# Side-chain swaps in an antibody against a LytR/AlgR response regulator

The target is a LytR/AlgR family response regulator transcription factor from Spirosomataceae.

Target sequence: MGRVKELKQNIHLMSVNSSLLYLEASSNYTIIHYRNGEREVSSYNLQVFEKMLEDLPSFKRIHRSYIVNMKHVTNVKSDESAVSLINGTNLRISRRSRVLLK

Starting antibody Fv, numbered sequentially along each chain: VH: QVQLVQSGAEVKKPGASVKVSCRASGYNFADYHISWVRQAPGQGLEWMGWINPDDGKTDYSQKLQGRVTMTTDTSTNTVYMELRTLQSDDTAVYYCARFHFYPFGPIVNTNKEVWGQGTTVTVSS VL: DVVMTQSPLSLPVTLGQPASISCRSSQSLQFDPGHNNLNWFQQGPGQSPRRLIYKNSFRDSGVPDRFSGSGSGTDFTLKISRVEAEDVGVYYCMQYLLGRITFGGGTKVEIK

This is the structural model for those sequences.
């Protein structure tokens, strides 16, 4: 029932809703980037995190490598190829994801 | 450097309210939650709740739900904690602290945890 | 809510001897295998608490290497390999897995 449901119940995702900046796939693990510049590394892949965060509407999978917190997007490039975040980071948007960012 | 400076000691009567301030400096105020922790004389630490200065969202301990309110003033980088309907067992030192919640794995880099100096609140008849 | 139980409540020790403090949680504090959302704090008389150990096993900056954390899941231990006079005070474990912090009841370390 799995591990994802248990993780969602054990973590008050409201506590991370504003502090999470973006998540990044790295090989078989995920780097969790916080708005304050701190980072964690999880052995769960990005798909697991996508499922955990599905109930938080500000989180969007914008690329096979990125889940972004849309609350912290300051700009979407005019050609919709990238987003800029509050800390100045730019993340690519996959071509498939560009349709969703009108 | 990074500092949390709290307001001064308070003496209150039962039934009154107290509002303690915590002024942050040396970092980006919106980037960190602020927790409040209290400690009655001779007793342990009790977490009261946190506030996120970015959006004003709060979560309070179950014990204090309904009696505590936390707010921020972003123009002065200040957090306020108000505790209402005071009783003698609310006599304690009240601390603000800059925590961050890192539930997902090992921390690759970490910033300093910071505590205020504490504010003594005495509730006596 | 997660319940944190510390033992012993009072721990008189002889200078230079080891000390061991136990903390048990009502729920597992692991998210990732091998990494636990448990911190240890020290509070000297009249002082604000300070963090010693985060994620059960990592010493905070400036914390002497005589302090170590061990255990996993629900059972945790803080060890002081050789107690010094400056180590007197109250030690607290703390969990933060659920966004709502819970402290253990504290263990008072004092010199015999």

All structures here are models, and every effect on binding is predicted from them rather than measured.

## The heavy-chain loops and the target's strand

As a result of VH Y102N/N109E, predicted affinity falls sharply against the starting design, our first reference. Both positions lie in CDR-H3. Y102 rests against target Y34, E38 and E40 and hydrogen-bonds to E38, while N109 bonds to the backbone of target G37 and R39. The variant has no reliable pose, but losing a ring and adding a negative charge near target E38 could both be costly.

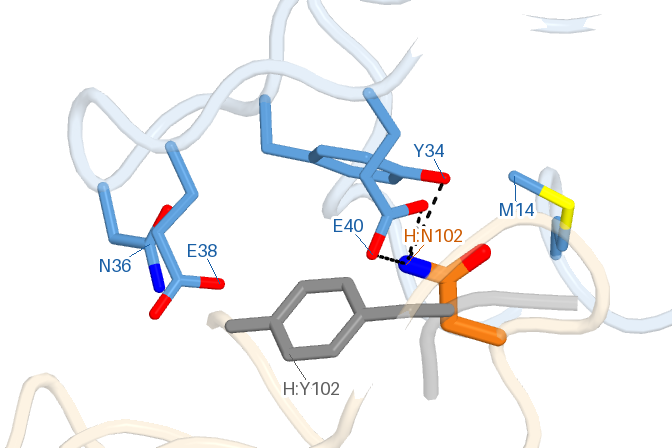
VH Y102N near target Y34, E38 and E40, with the old side chain gray, the new one orange and target residues blue. Throughout, dashed lines are the polar contacts of just the one model drawn; the description keeps to bonds found in a majority of the models.

With VH A30E/N111H in place, the binder is predicted to fall far short of the reference. A30, in CDR-H1, only grazes target R35, whereas N111, in CDR-H3, lies against target E38 and bonds to it through the backbone. The variant cannot be placed with confidence, so the cause stays open.

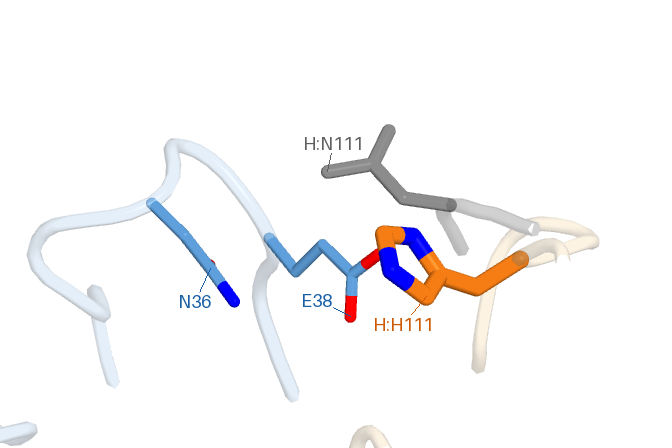
VH N111H laid onto the earlier pose, beside target N36 and E38.

Introduced into the reference, VH K57H/I107W produces a loss in predicted binding. Position 57, in CDR-H2, gives up a faint contact with target M14. In CDR-H3, the bulky W107 only brushes target R39 and E40, as isoleucine did. These small differences do not explain the loss.

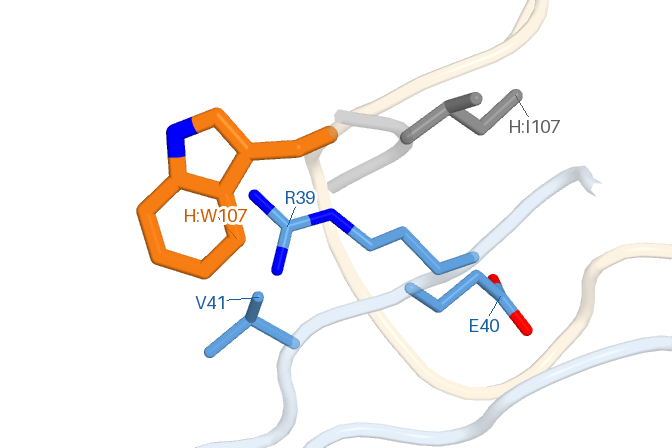
VH I107W beside target R39, E40 and V41.

The VH Y102G/F104L change badly hurts modelled binding. F104 sits against a hydrophobic patch of target I11, V16, I32 and F49, and its backbone bonds to target E40. No dependable pose emerges. The step removes two aromatic rings from CDR-H3, and either may be needed.

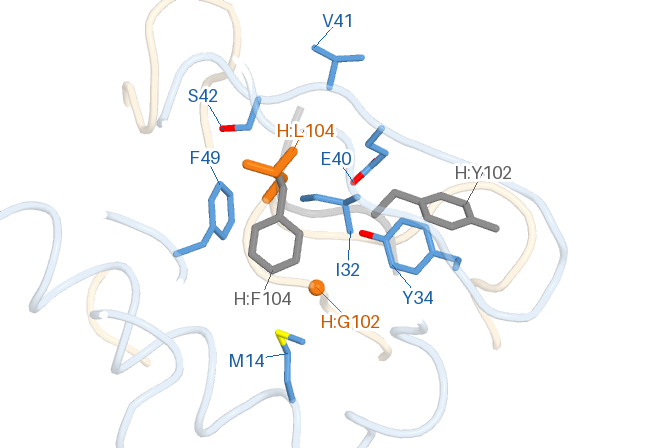
VH Y102G/F104L among target residues including I32, Y34, E40 and F49.

Next, VH F104N/N109S greatly weakens predicted affinity. Again the pose is uncertain. Asparagine is plausibly too small and polar for the patch under F104, and serine may not reach the target backbone that N109 holds.

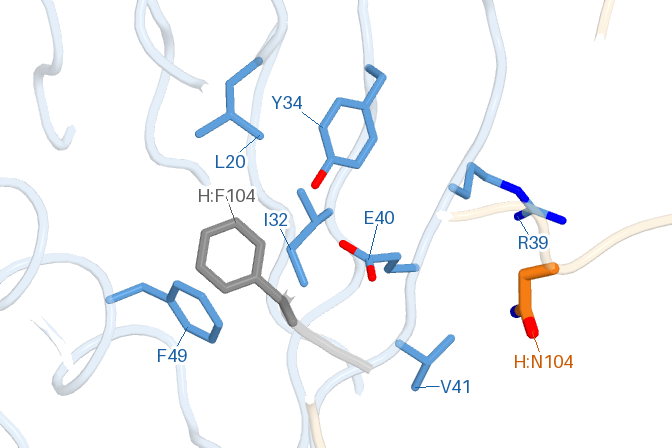
VH F104N laid onto the earlier pose, near target I32, Y34 and F49.

## Where CDR-H3, CDR-L1 and CDR-L3 meet the target

As a result of VH V108I with VL D32S, computed affinity drops steeply. I108 keeps valine's backbone bond to target R39 and its packing on R39 and V41. In CDR-L1, however, D32 bonds to target S42 and the S43 backbone, while S32 merely skims target Y44. The pose shifts, and VH H33 loses its bond to the target S15 backbone. The missing aspartate is the likelier cause, though it is not tested alone.

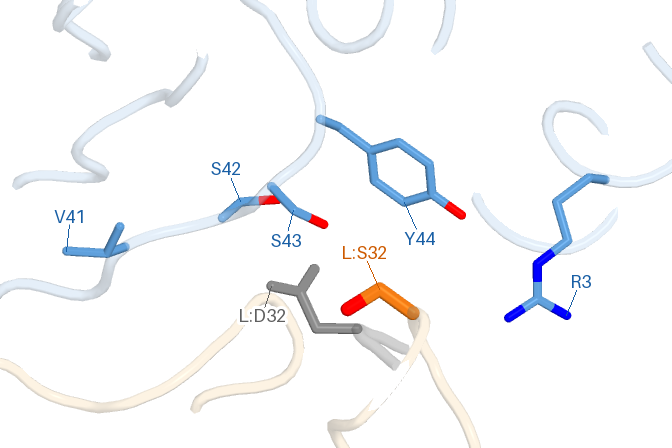
VL D32S beside target S42, S43 and Y44.

With VH F104I/P106E in place, the binder is expected to perform far worse than the reference. P106 pairs its backbone with target V41, just along CDR-H3 from the hydrophobic contacts of F104. The variant yields no trustworthy pose, like both earlier designs lacking that phenylalanine.

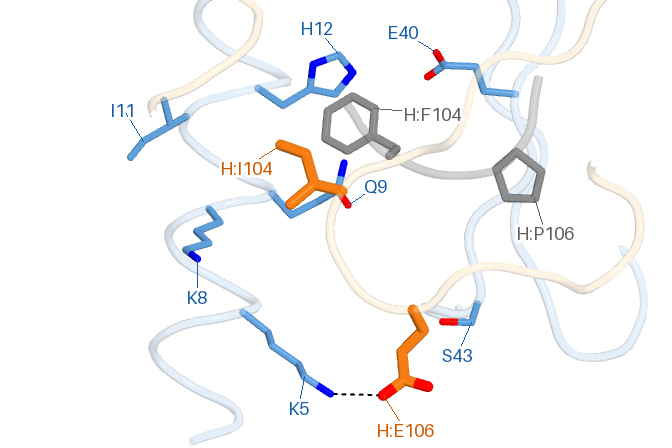
VH F104I/P106E with target residues including I11, H12, E40 and S43.

Added to the reference, VH F101W with VL L97D lowers predicted binding. In CDR-H3, W101 trades light touches on target S15 and Y34 for packing on M14. In CDR-L3, where leucine had no lasting contact, D97 forms a salt bridge with target R3 but also sits near target E6. That repulsion may offset the bridge, and VL D32 also moves its packing from target S42 to Y44.

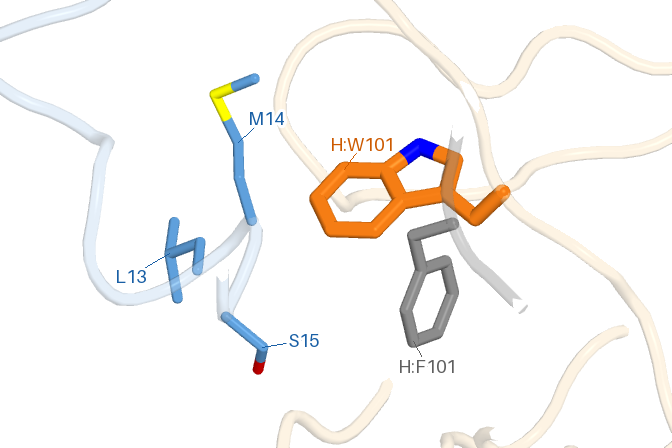
VH F101W beside target L13, M14 and S15.

The VH A30L/P106E change helps predicted binding, and this design becomes the reference. L30 still only grazes target R35, and E106 keeps the backbone pairing with target V41. The new contacts appear at VH F104, which adds packing on target L13 and a backbone bond to S42. Removing proline may let the loop settle, although neither swap is isolated. Since E106 is tolerated here, F104I becomes the main suspect in their earlier pairing.

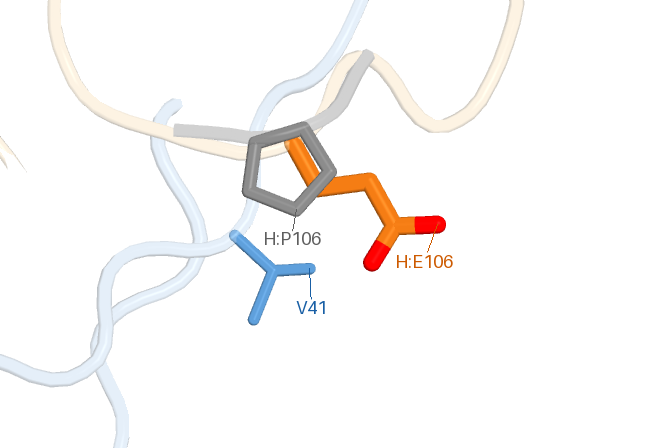
VH P106E beside target V41.

Next, VH Y102F/T110H weakens predicted affinity. F102 keeps the ring's contacts with target Y34, E38 and E40, and H110 is as marginal on target E38 as threonine was. The losses lie elsewhere: VH H33 no longer bonds to target S15, VH F104 leaves target L13, and VL L98 leaves target H12.

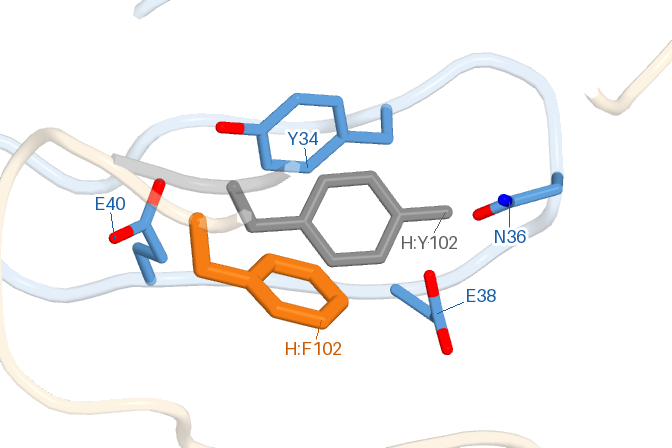
VH Y102F beside target Y34, E38 and E40.

As a result of VH G105L with VL D32H, modelled affinity decreases greatly. L105 keeps glycine's backbone bond to target E40 and adds packing on Y44. H32 also turns to target Y44, abandoning the aspartate's bonds to S42 and S43. The pose shifts, and CDR-H1 loses its contacts with target N36. Both replacements of VL D32 thus accompany a displaced binder, suggesting that it helps set the orientation.

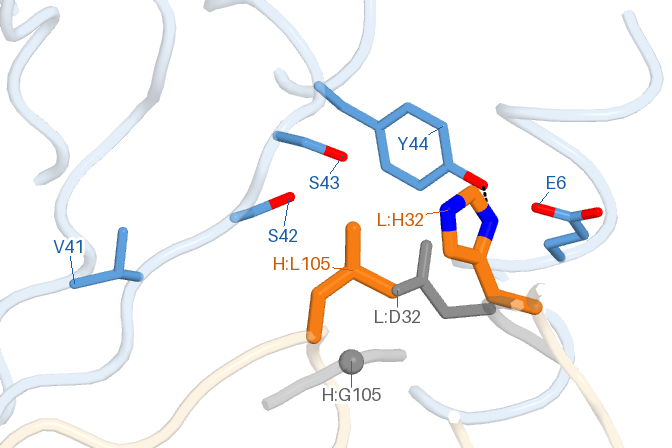
VL D32H and VH G105L near target S42, S43 and Y44, with the old binder laid onto the new pose.

## CDR-H2 and the flanks of the strand

With VH N52F/Y102F in place, the binder is predicted to outperform the reference, and both swaps are kept. In CDR-H2, N52 by now hardly reaches target S18, whereas F52 spreads across S18, S19 and R35. A flat ring suits such a surface, since it can lie along an arginine side chain. F102 packs as tyrosine did, and VH T110 gains a bond to target E38. Because Y102F also appears in a losing pair, N52F probably drives this gain, and T110H probably drove that loss.

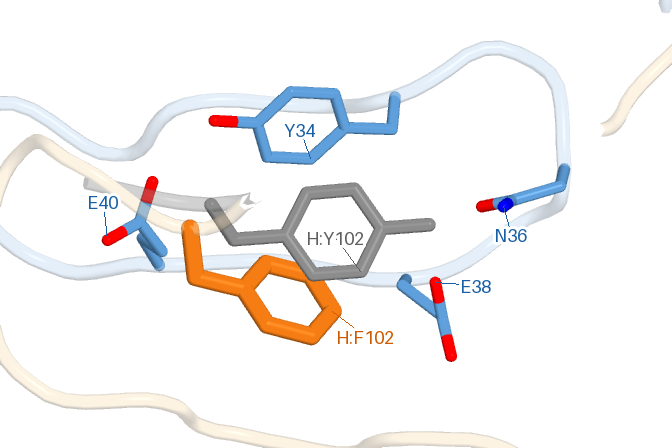
VH Y102F with target Y34, N36, E38 and E40.

Introduced into this reference, VH F52L/N109D produces a large loss in predicted binding. L52 retains only target S18 of the ring's three partners. D109 gains a salt bridge and packing with target R39, but drops the bond to G37 and the packing on E38. Unlike asparagine, a charged aspartate cannot donate side-chain hydrogen bonds to backbone carbonyls, which may matter more than the bridge.

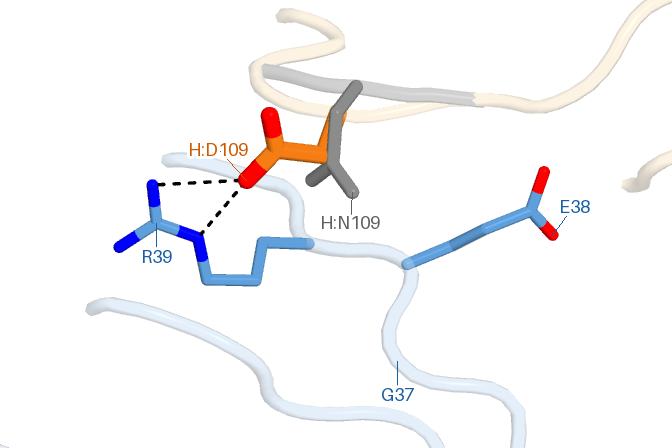
VH N109D beside target G37, E38 and R39.

The VH D55E/N111R change is roughly neutral for predicted binding and is not kept. In CDR-H2, E55 preserves the hydrogen bond to target S18 and the salt bridge with K71. R111 keeps its backbone bond to target E38 and exchanges packing there for a bond to the N36 backbone, apparently an even trade.

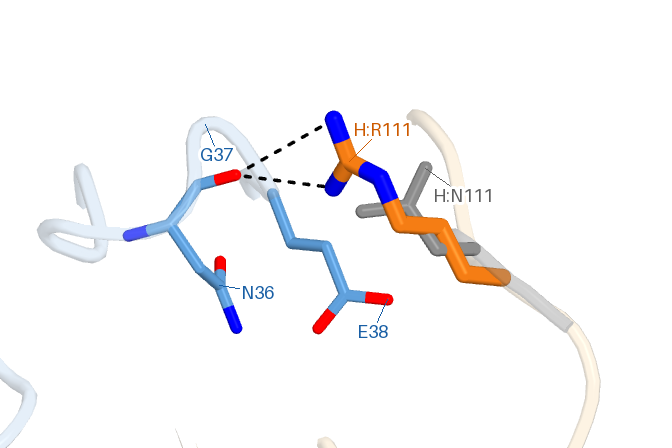
VH N111R beside target N36, G37 and E38.

Next, VH F52S/N109D severely weakens computed affinity. S52 bonds to target S15 but gives up all the ring's packing. D109 again forms a salt bridge with target R39, this time with no bonds to the target backbone, and the pose shifts. Both designs carrying D109 also lack F52, so the blame cannot be divided.

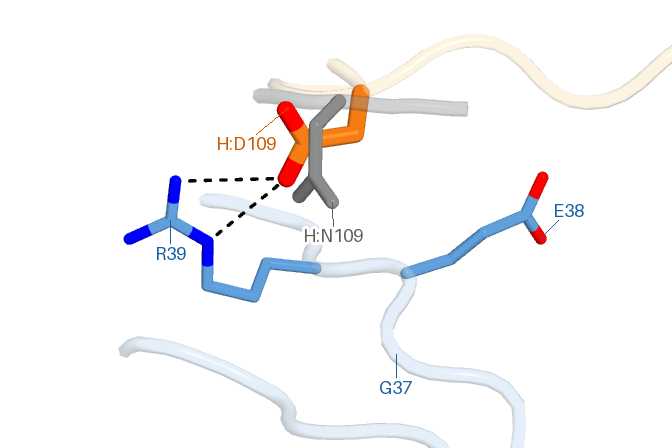
VH N109D with target G37, E38 and R39.

As a result of VH D55E/F102W, predicted affinity holds about level, and the reference stays. E55 again keeps its partners and adds packing on target K71. W102 hydrogen-bonds to target E38 and still covers E38 and E40, but leaves Y34. Position 102 seems to accept several aromatic rings.

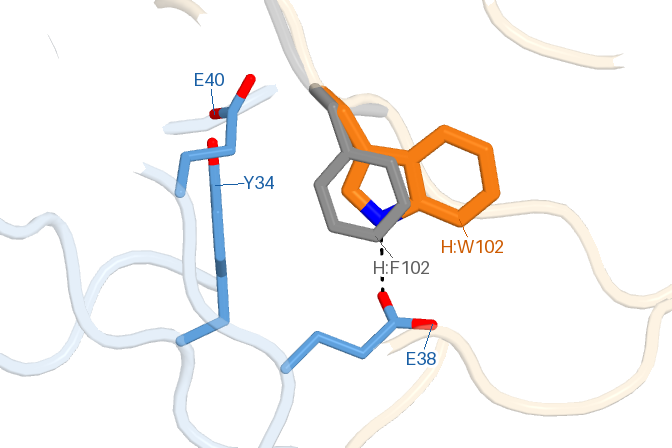
VH F102W beside target Y34, E38 and E40.

With VH I107P and VL Q30E in place, the binder is predicted to beat the reference, and both swaps are carried forward. P107 touches target R39 and E40 as lightly as isoleucine did, so any benefit may come from stiffening CDR-H3. In CDR-L1, where glutamine had no stable contact, E30 bonds through its backbone to target R3, whose positive charge may also favor glutamate. VH D59 gains bonds to target S15, while some packing is lost at VH W50, F102 and F104. Neither swap can claim the gain alone.

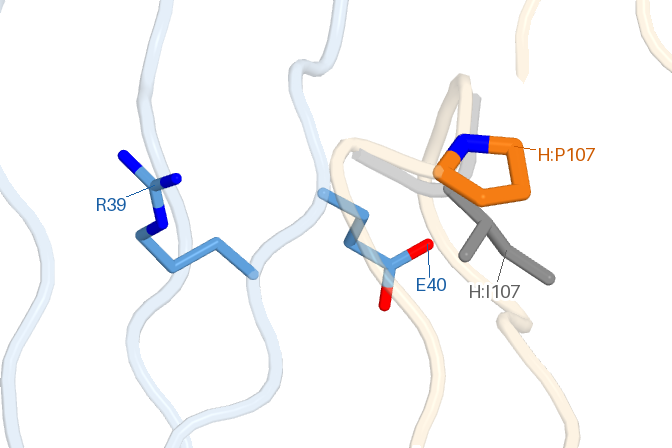
VH I107P beside target R39 and E40.

## The whole interface

The best design carries VH A30L/N52F/Y102F/P106E/I107P and VL Q30E. It is predicted to bind far better than the starting antibody, with a confidently modelled interface.

Final sequences: VH: QVQLVQSGAEVKKPGASVKVSCRASGYNFLDYHISWVRQAPGQGLEWMGWIFPDDGKTDYSQKLQGRVTMTTDTSTNTVYMELRTLQSDDTAVYYCARFHFFPFGEPVNTNKEVWGQGTTVTVSS VL: DVVMTQSPLSLPVTLGQPASISCRSSQSLEFDPGHNNLNWFQQGPGQSPRRLIYKNSFRDSGVPDRFSGSGSGTDFTLKISRVEAEDVGVYYCMQYLLGRITFGGGTKVEIK

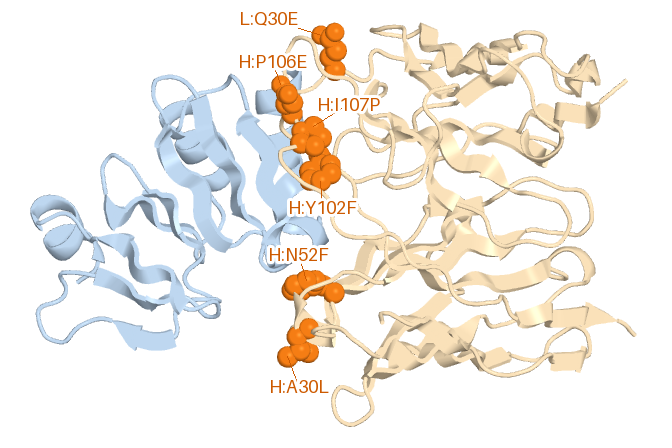
The final complex, with the target pale blue, the binder pale orange and the side chains that differ from the start as orange spheres.

The predictions favor a CDR-H3 that runs along the target's G37–S42 strand, bonding through the backbone at VH 104, 105, 106 and 108. They favor phenylalanine at VH 104 against target I32 and F49, an aromatic ring at VH 102 over target E38 and E40, and asparagine at VH 109 for the target backbone.

On one flank, the models favor phenylalanine at VH 52 across target S18, S19 and R35, with either acidic residue at VH 55. VH D31 and D54 form salt bridges with target R35, and VH H33 bonds to target S15, a contact lost in several weaker designs. On the other flank, they favor aspartate at VL 32 for target S42 and S43, beside VL F31, which packs on target L7, Y44 and M52.

The predictions argue against shrinking the rings at VH 52, 102 and 104, replacing VH N109 or VL D32, or counting on a new salt bridge that sits beside a like charge or costs existing hydrogen bonds. Because every step pairs two swaps, each of these preferences remains an inference.